Mutations at the interface between a nanobody and an ANTAR domain protein

The target is an ANTAR domain-containing protein from Rhodococcus: MTIEAHRDTRATRHLSALDAAIQILITARGSSYSADQAFDELLDSSMRHQVDVGDLAEALADLADGMHPDADDHRRARDVATREWGALLPGDTG

The starting nanobody, numbered sequentially along its chain, is: QVQLQESGGGLVQAGGSLRLSCAASGHTSGIYAMGWFRQAPGKEREFVGAILRVTGSTSYADSVKDRFTISRDNAKNTVYLEMNNLKPEDTAVYYCAAGDWSSGGIFTAEGYAYWGQGTQVTVSS

Folding the sequences together gives this model.
Amino acid sequence: MTIEAHRDTRATRHLSALDAAIQILITARGSSYSADQAFDELLDSSMRHQVDVGDLAEALADLADGMHPDADDHRRARDVATREWGALLPGDTG
Amino acid sequence: QVQLQESGGGLVQAGGSLRLSCAASGHTSGIYAMGWFRQAPGKEREFVGAILRVTGSTSYADSVKDRFTISRDNAKNTVYLEMNNLKPEDTAVYYCAAGDWSSGGIFTAEGYAYWGQGTQVTVSS
């Protein structure tokens, strides 16, 4: 039962991040925005930028939490999330 | 479970065209993306392109962009890979893949839960 414990761990993180990203988009865009619309938005962004949807969802969740990880792996996903959703989310003070 | 069956492979001269098919059967309601991958001898399986189930949006690897087109036929539960202006470096076994919610990705093989058996494409110079 080690079907690829590392693959299962990544898939589990992606599923959790996808759920979080969907909720973030629903909250930011208003009560008429559905979970299906949010998922389609994530998938469309994923396809346009060629970033796996799980990685993009994680980056969106980090952005919404105000996290700014240093120049580590997944920098492209973070850059894409900032460009796509930076203005949508509650910003810094100012 | 989902079963995938590729067909349409063969031998073609450089500059030629070939159309691959991937028929999906079984419980397909949870599939959000279909992907094409290829593997040349001695190399790792590489992404060729993908199509989203709901929107039909497509994306392609740079090496095949503008030469390959993915389309679908919803009535037949089938996706196609139309390959034009083929080059010897396109020689590979081509695989169809399907991703469900547990998969997590679109552009990596690890993100796909279901795979076909592959079909050989050979491009002669």
């Amino acid at each position: 039962m080690t079907i690829e414990a590392h693959r299962d761990t990544r898939a589990t993180r992606h599923l959790s991040a996808l759920d979080a990203a969907i909720q973030i988009l629903i909250t930011a865009r208003g009560s008429s925005y559905s979970a299906d619309q949010a998922f389609d938005e994530l998938l469309d962004s994923s396809m346009r930028h060629q970033v796996d949807v799980g990685d993009l969802a994680e980056a969106l969740a980090d952005l919404a939490d105000g996290m700014h990880p240093d120049a580590d792996d997944h920098r492209r996903a973070r850059d894409v999330a900032t460009r796509e959703w930076g203005a949508l989310l509650p910003g810094d003070t100012g | 479970q989902v079963q995938l069956q590729e067909s349409g492979g063969g031998l073609v001269q450089a500059g030629g065209s070939l159309r691959l098919s991937c028929a999906a059967s079984g419980h397909t309601s949870g599939i959000y993306a279909m992907g094409w991958f290829r593997q040349a001898p001695g190399k790792e399986r590489e992404f060729v392109g993908a199509i989203l189930r709901v929107t039909g949006s497509t994306s392609y690897a740079d090496s095949v962009k503008d030469r390959f087109t993915i389309s679908r036929d919803n009535a037949k539960n089938t996706v196609y890979l139309e390959m034009n202006n083929l080059k010897p470096e396109d020689t590979a076994v081509y695989y169809c893949a399907a991703g469900d919610w547990s998969s997590g990705g679109i552009f990596t093989a690890e993100g796909y839960a279901y795979w076909g058996q592959g079909t050989q494409v050979t491009v002669s110079s």

Every structure and outcome here reflects how a computational model sees the interface, and none is a laboratory measurement.

1. The first candidate carries V54I in the binder's CDR2 and is predicted to be neutral. Valine makes no steady contact with the target, and isoleucine only grazes target D40. An extra methyl group probably has little to offer a carboxylate. The starting sequence remains the best design so far.

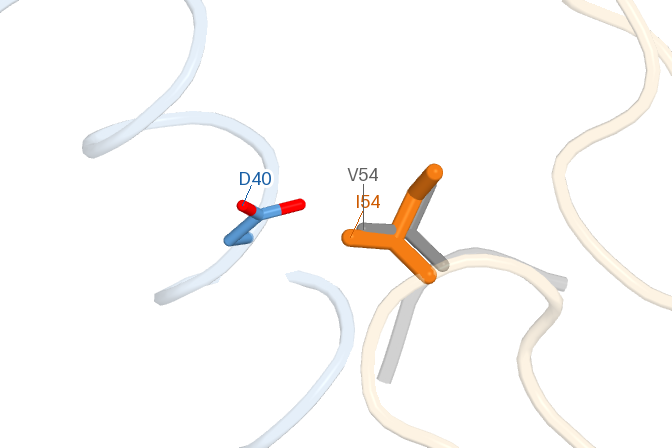
V54I beside target D40, with the old side chain in gray, the new one in orange and target residues in blue. Only one of the repeated predictions is pictured each time, with dashes for its possible hydrogen bonds; the text follows the consensus of the predictions, so the two can differ.

2. With G104T in CDR3, predicted affinity is about unchanged. Glycine forms a backbone hydrogen bond with target G54. Threonine keeps it and also packs against and hydrogen bonds to target H14. These additions bring no clear benefit in this setting, and the mutation is set aside.

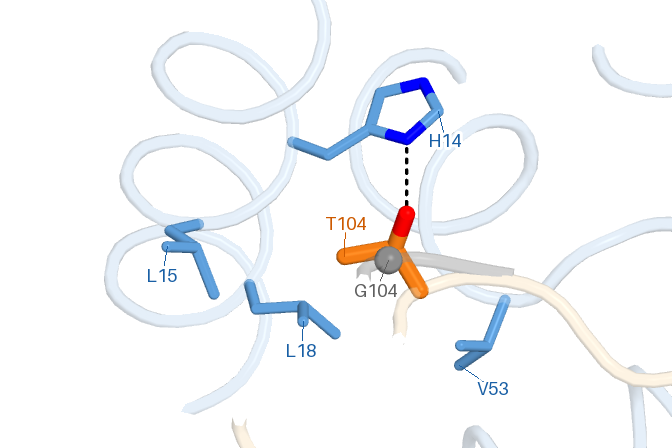
G104T with target H14, L15, L18 and V53.

3. L52T, in CDR2, is computed to be unfavorable. Leucine rests on L43 and M47, hydrophobic residues of a target helix. The threonine variant cannot be placed reliably, so its contacts are unknown, but a shorter, more polar side chain may cover this patch less well. Leucine stays.

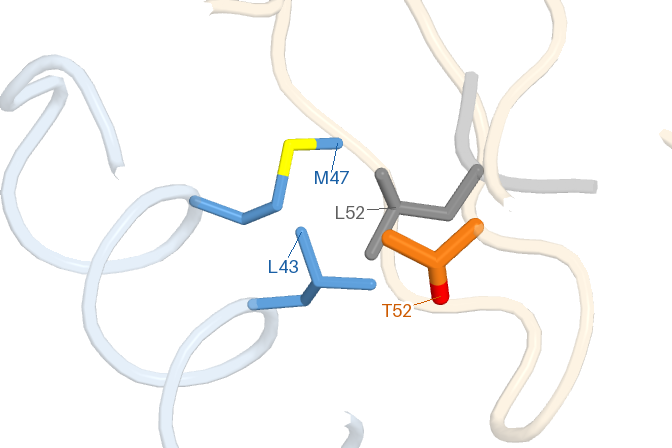
L52T with target L43 and M47.

4. This candidate combines T28L and Y32F in CDR1, V54I in CDR2 and I106S in CDR3, and predicted affinity decreases. Beforehand, binder T28 and V54 have no steady contacts, Y32 lies against target F39 and L43, and I106 packs on target M47 while its backbone bonds to target D52. The variant has no dependable pose. Placing serine on a hydrophobic surface is a plausible cost, though no single mutation can be blamed, and none is kept.

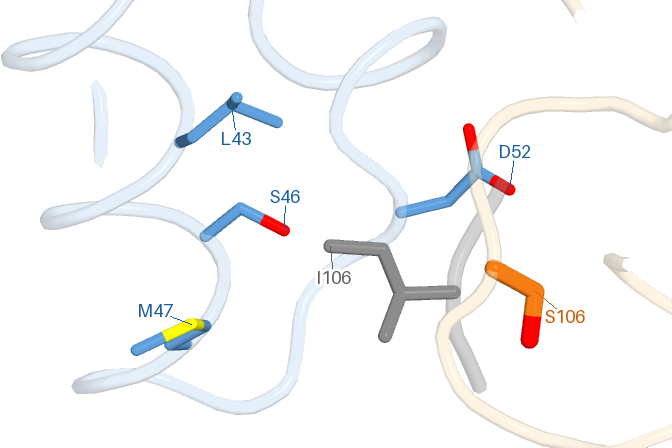
I106S with target L43, S46, M47 and D52.

5. The CDR3 mutation W101R is predicted to be neutral. Tryptophan packs against target L15 and F39. Arginine gives up L15, stays on F39 and forms a salt bridge with target D36. Charge pairing appears to make up for the lost hydrophobic contact without exceeding it, so the starting sequence stands.

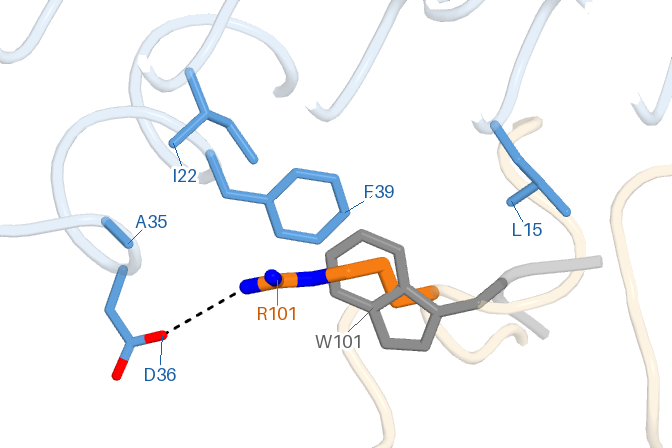
W101R with target L15, I22, A35, D36 and F39.

6. Predicted affinity holds roughly level with T108R, also in CDR3. Threonine hydrogen bonds to target D52. Arginine forms salt bridges with target D52 and D55 but comes close to the positive charge of target R10. Attraction and repulsion may cancel, and the mutation is not adopted.

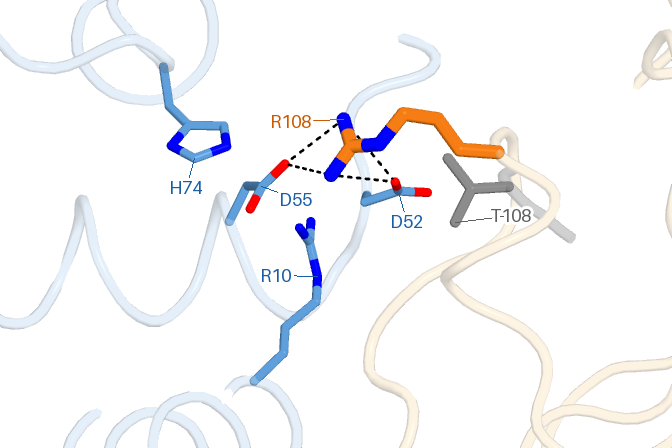
T108R with target R10, D52, D55 and H74.

7. Together, L52T and T58W in CDR2 and W101R and G104T in CDR3 are computed to be favorable. Binder T52 retains leucine's contacts with target L43 and M47, while W58, like the threonine before it, only brushes M47. R101 again trades target L15 for a salt bridge to D36. T104 packs on target H14 and L15, and its backbone now bonds to target V53 as well as G54. Elsewhere, binder Y32 gains a hydrogen bond to target D36, and binder S57 settles against M47.

The mutations already tried singly were predicted to be neutral or deleterious, so the gain may depend on their combination, perhaps with T104 covering the L15 surface that R101 vacates. T58W is never tested alone, and the credit cannot be divided. This candidate becomes the best design so far.

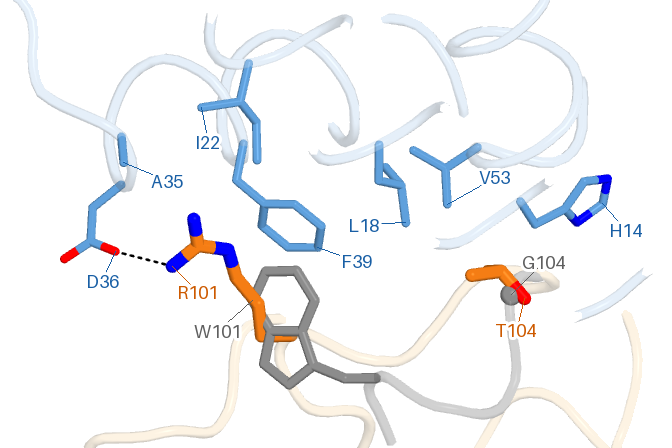
G104T and W101R with target H14, L18, I22, A35, D36, F39 and V53.

8. S57E in CDR2, with R101W, T104G and F107R in CDR3, is predicted to be strongly deleterious. In the best design so far, binder S57 hydrogen bonds to target D44 and packs on D44 and M47, and F107 lies against target S46 and the Q50, V51 and D52 loop. The reversions remove the side chains that reach target D36 and H14. No trustworthy pose emerges. Glutamate beside D44 could be repelled, and arginine may replace an aromatic ring poorly, but these effects cannot be separated. All are discarded.

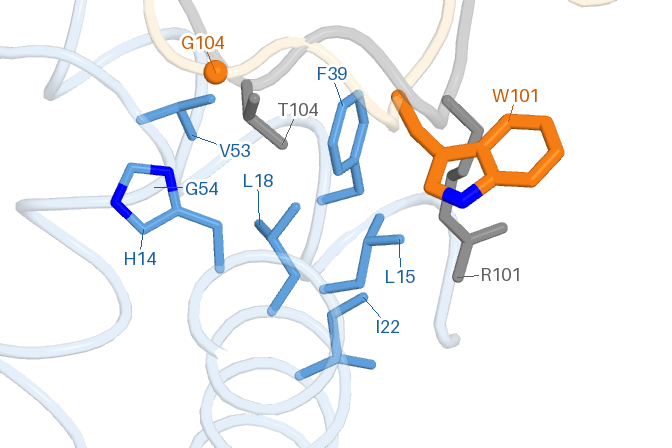
R101W and T104G, with the variant laid onto the earlier design's pose, beside target H14, L15, L18, I22, F39, V53 and G54.

9. With I106F in CDR3, predicted affinity increases sharply. Isoleucine packs on target L43 and M47. Phenylalanine keeps both and extends to target F39 and V53, while binder T55 comes to rest on target D44. The larger ring appears to fill a hydrophobic hollow that isoleucine only partly occupies. The mutation joins the best design so far.

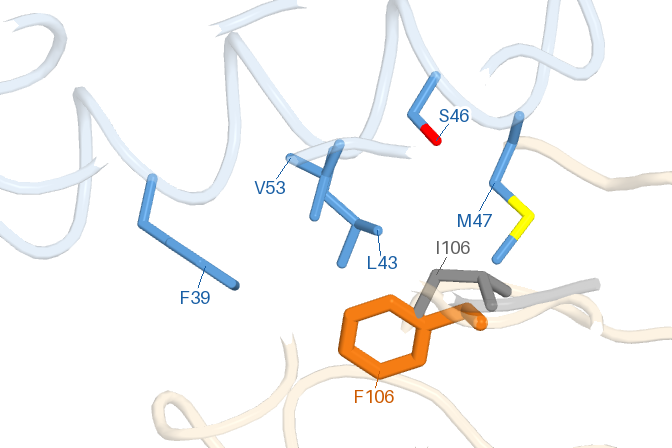
I106F with target F39, L43, S46, M47 and V53.

10. F106V, at the same position, is computed to be unfavorable. Valine touches only target M47, giving up F39, L43 and V53, and binder Y32 loses its packing on target D40. Since both valine and isoleucine trail phenylalanine, hydrophobicity alone seems insufficient without the ring's size and reach. F106 is retained.

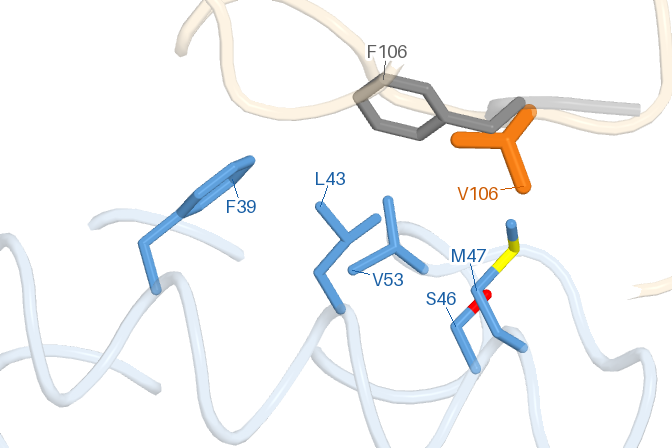
F106V with target F39, L43, S46, M47 and V53.

11. Predicted affinity decreases with T104A in CDR3. Threonine here packs on target H14, L15 and L18, with backbone hydrogen bonds to target V53 and G54. Alanine keeps only the G54 bond, and binder S57 loses contact with target M47. Although threonine offered no clear advantage in the starting sequence, its branched side chain now seems to help seat the loop, and it stays.

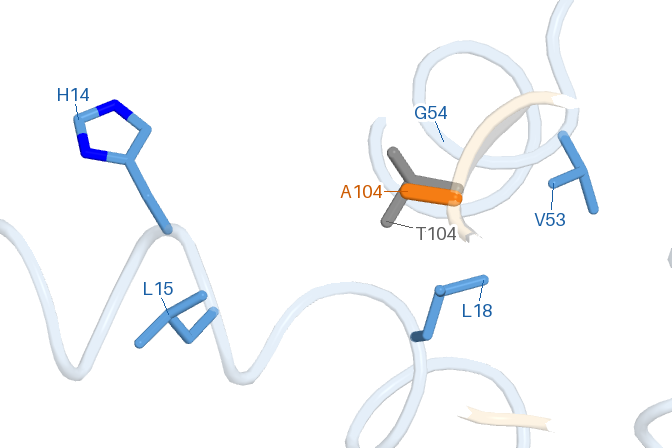
T104A with target H14, L15, L18, V53 and G54.

12. The CDR3 mutation F107T is predicted to be highly deleterious. Phenylalanine spans target M47 and the neighboring loop at Q50, V51 and D52. With threonine, the binder's position becomes uncertain. A small, polar side chain probably cannot cover the same surface, which suggests that the ring is an anchor. F107 is kept.

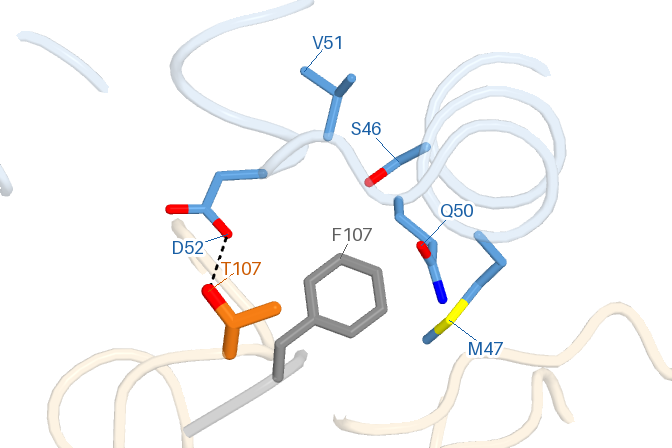
F107T with target S46, M47, Q50, V51 and D52.

13. Y32A, in CDR1, is computed to be favorable. Tyrosine hydrogen bonds to target D36 and packs on F39 and D40, whereas alanine only skims target F39 and L43. Binder R101, however, now packs on D36 and adds a salt bridge to D40. Removing the ring may give arginine better access to these acidic residues, which would explain how a residue with fewer contacts can serve the interface better. This candidate is the new best design so far.

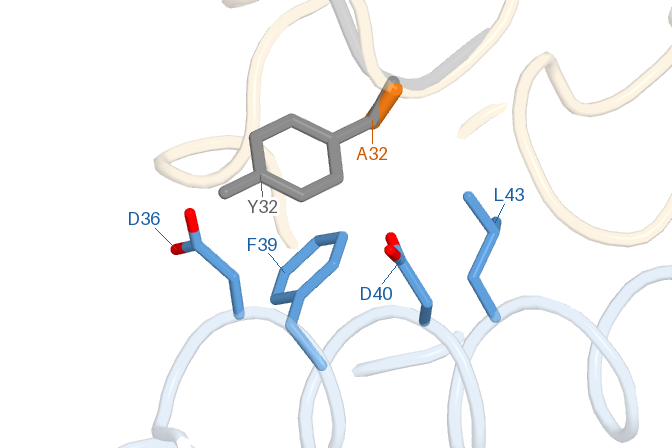
Y32A with target D36, F39, D40 and L43.

14. When W58T in CDR2 is combined with D100S, R101W and T104G in CDR3, predicted affinity decreases steeply. Binder position 58 grazes target M47 either way, and position 100 loses a slight contact with target F39. W101 packs on target L15, L18 and F39 but forfeits the salt bridges to D36 and D40. G104 lacks threonine's packing and its backbone bonds to target V53 and G54, merely brushing target D52. The losses at 101 and 104 are the likeliest causes, although neither is isolated. Nothing is carried forward.

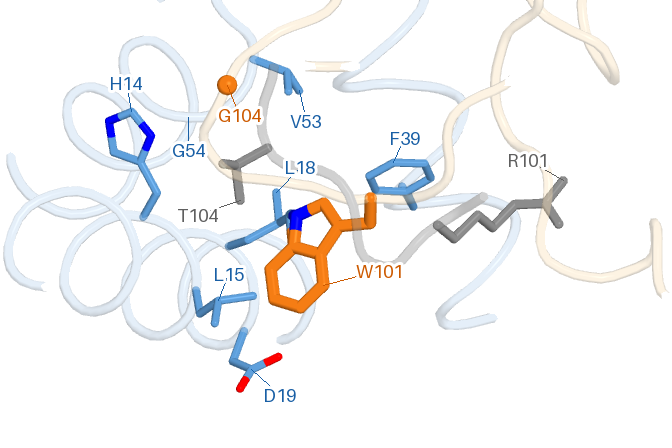
R101W and T104G with target H14, L15, L18, D19, F39, V53 and G54.

15. A32L in CDR1, together with R101I, S103L and F107L in CDR3, is computed to be very unfavorable. Binder A32 and S103 had only glancing contacts around target F39, while R101 paired with target D36 and D40, and F107 covered target M47 and the adjoining loop. The variant's placement is too uncertain to reveal new contacts. Isoleucine cannot form salt bridges and leucine lacks the flat ring, so either change could contribute. The set is rejected.

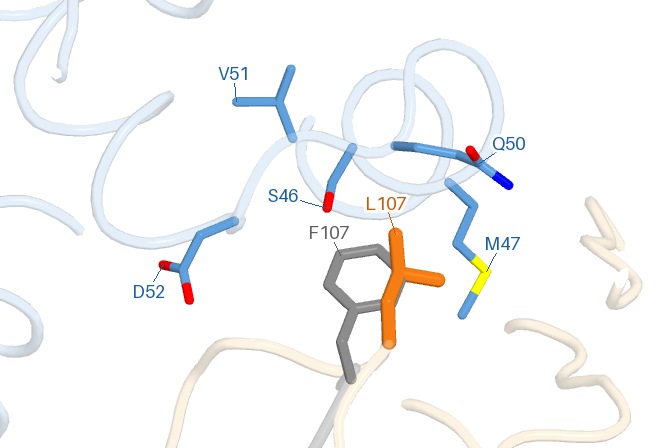
F107L with target S46, M47, Q50, V51 and D52.

16. The combination of S57I in CDR2 with D100S, R101Y and S103Y in CDR3 is predicted to be deleterious. Binder I57 packs on target D44, M47 and R48 but loses serine's hydrogen bond to D44. Y101 packs on target D36, F39 and D40 and hydrogen bonds to D40, in place of arginine's salt bridges. S100 and Y103, like their predecessors, hardly touch the target. Added packing apparently fails to repay the lost polar interactions, though the individual costs are unknown, and these mutations are dropped.

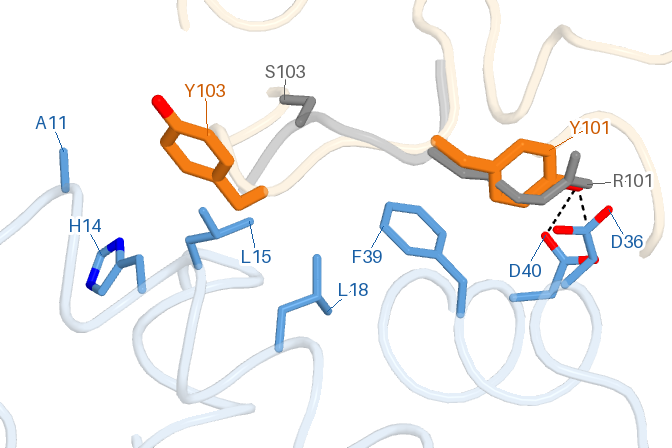
R101Y and S103Y with target A11, H14, L15, L18, D36, F39 and D40.

The best design overall is candidate 13, which carries Y32A, L52T, T58W, W101R, G104T and I106F. Its interface is modelled with confidence, and its predicted affinity is far above that of the starting nanobody.

Its sequence is: QVQLQESGGGLVQAGGSLRLSCAASGHTSGIAAMGWFRQAPGKEREFVGAITRVTGSWSYADSVKDRFTISRDNAKNTVYLEMNNLKPEDTAVYYCAAGDRSSTGFFTAEGYAYWGQGTQVTVSS

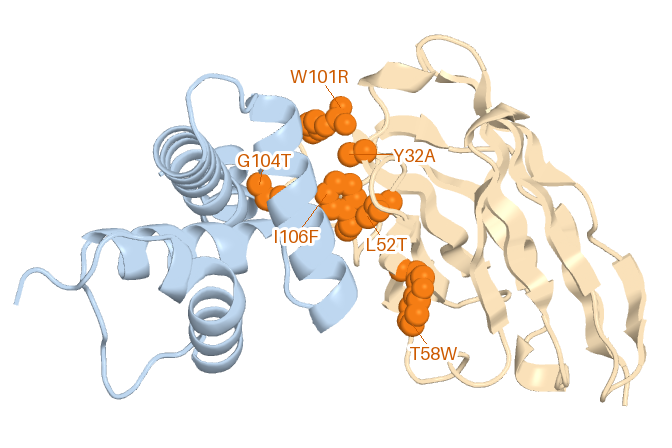
The whole final complex, with the target in pale blue, the binder in pale orange and the side chains that differ from the start as orange spheres.

Against this target, the predictions favor an aromatic core in CDR3. Phenylalanine at binder position 106 covers target F39, L43, M47 and V53, and phenylalanine at 107 spans M47 and the Q50 to D52 loop. Around this core they favor threonine at 104, packed against target H14 and L15 with its backbone bonded to V53 and G54, and arginine at 101, paired with target D36 and D40. A small residue at 32 appears to leave that arginine room.

On the CDR2 side, the favored design places T52 against target L43 and M47, a choice supported only in combination. Small hydroxyl side chains supply hydrogen bonds, from binder T55 and S57 to target D44 and from binder S59 to target Q50, which also bonds to the backbone of framework Y60.

The predictions argue against shrinking the side chains at 104, 106 or 107. Less directly, since the evidence comes from combined mutations, they discourage removing the positive charge at 101 once the surrounding mutations are in place, or putting an acidic or hydrophobic residue at 57 beside target D44. Extra contacts alone, as at 54 and 108, bring no clear predicted gain.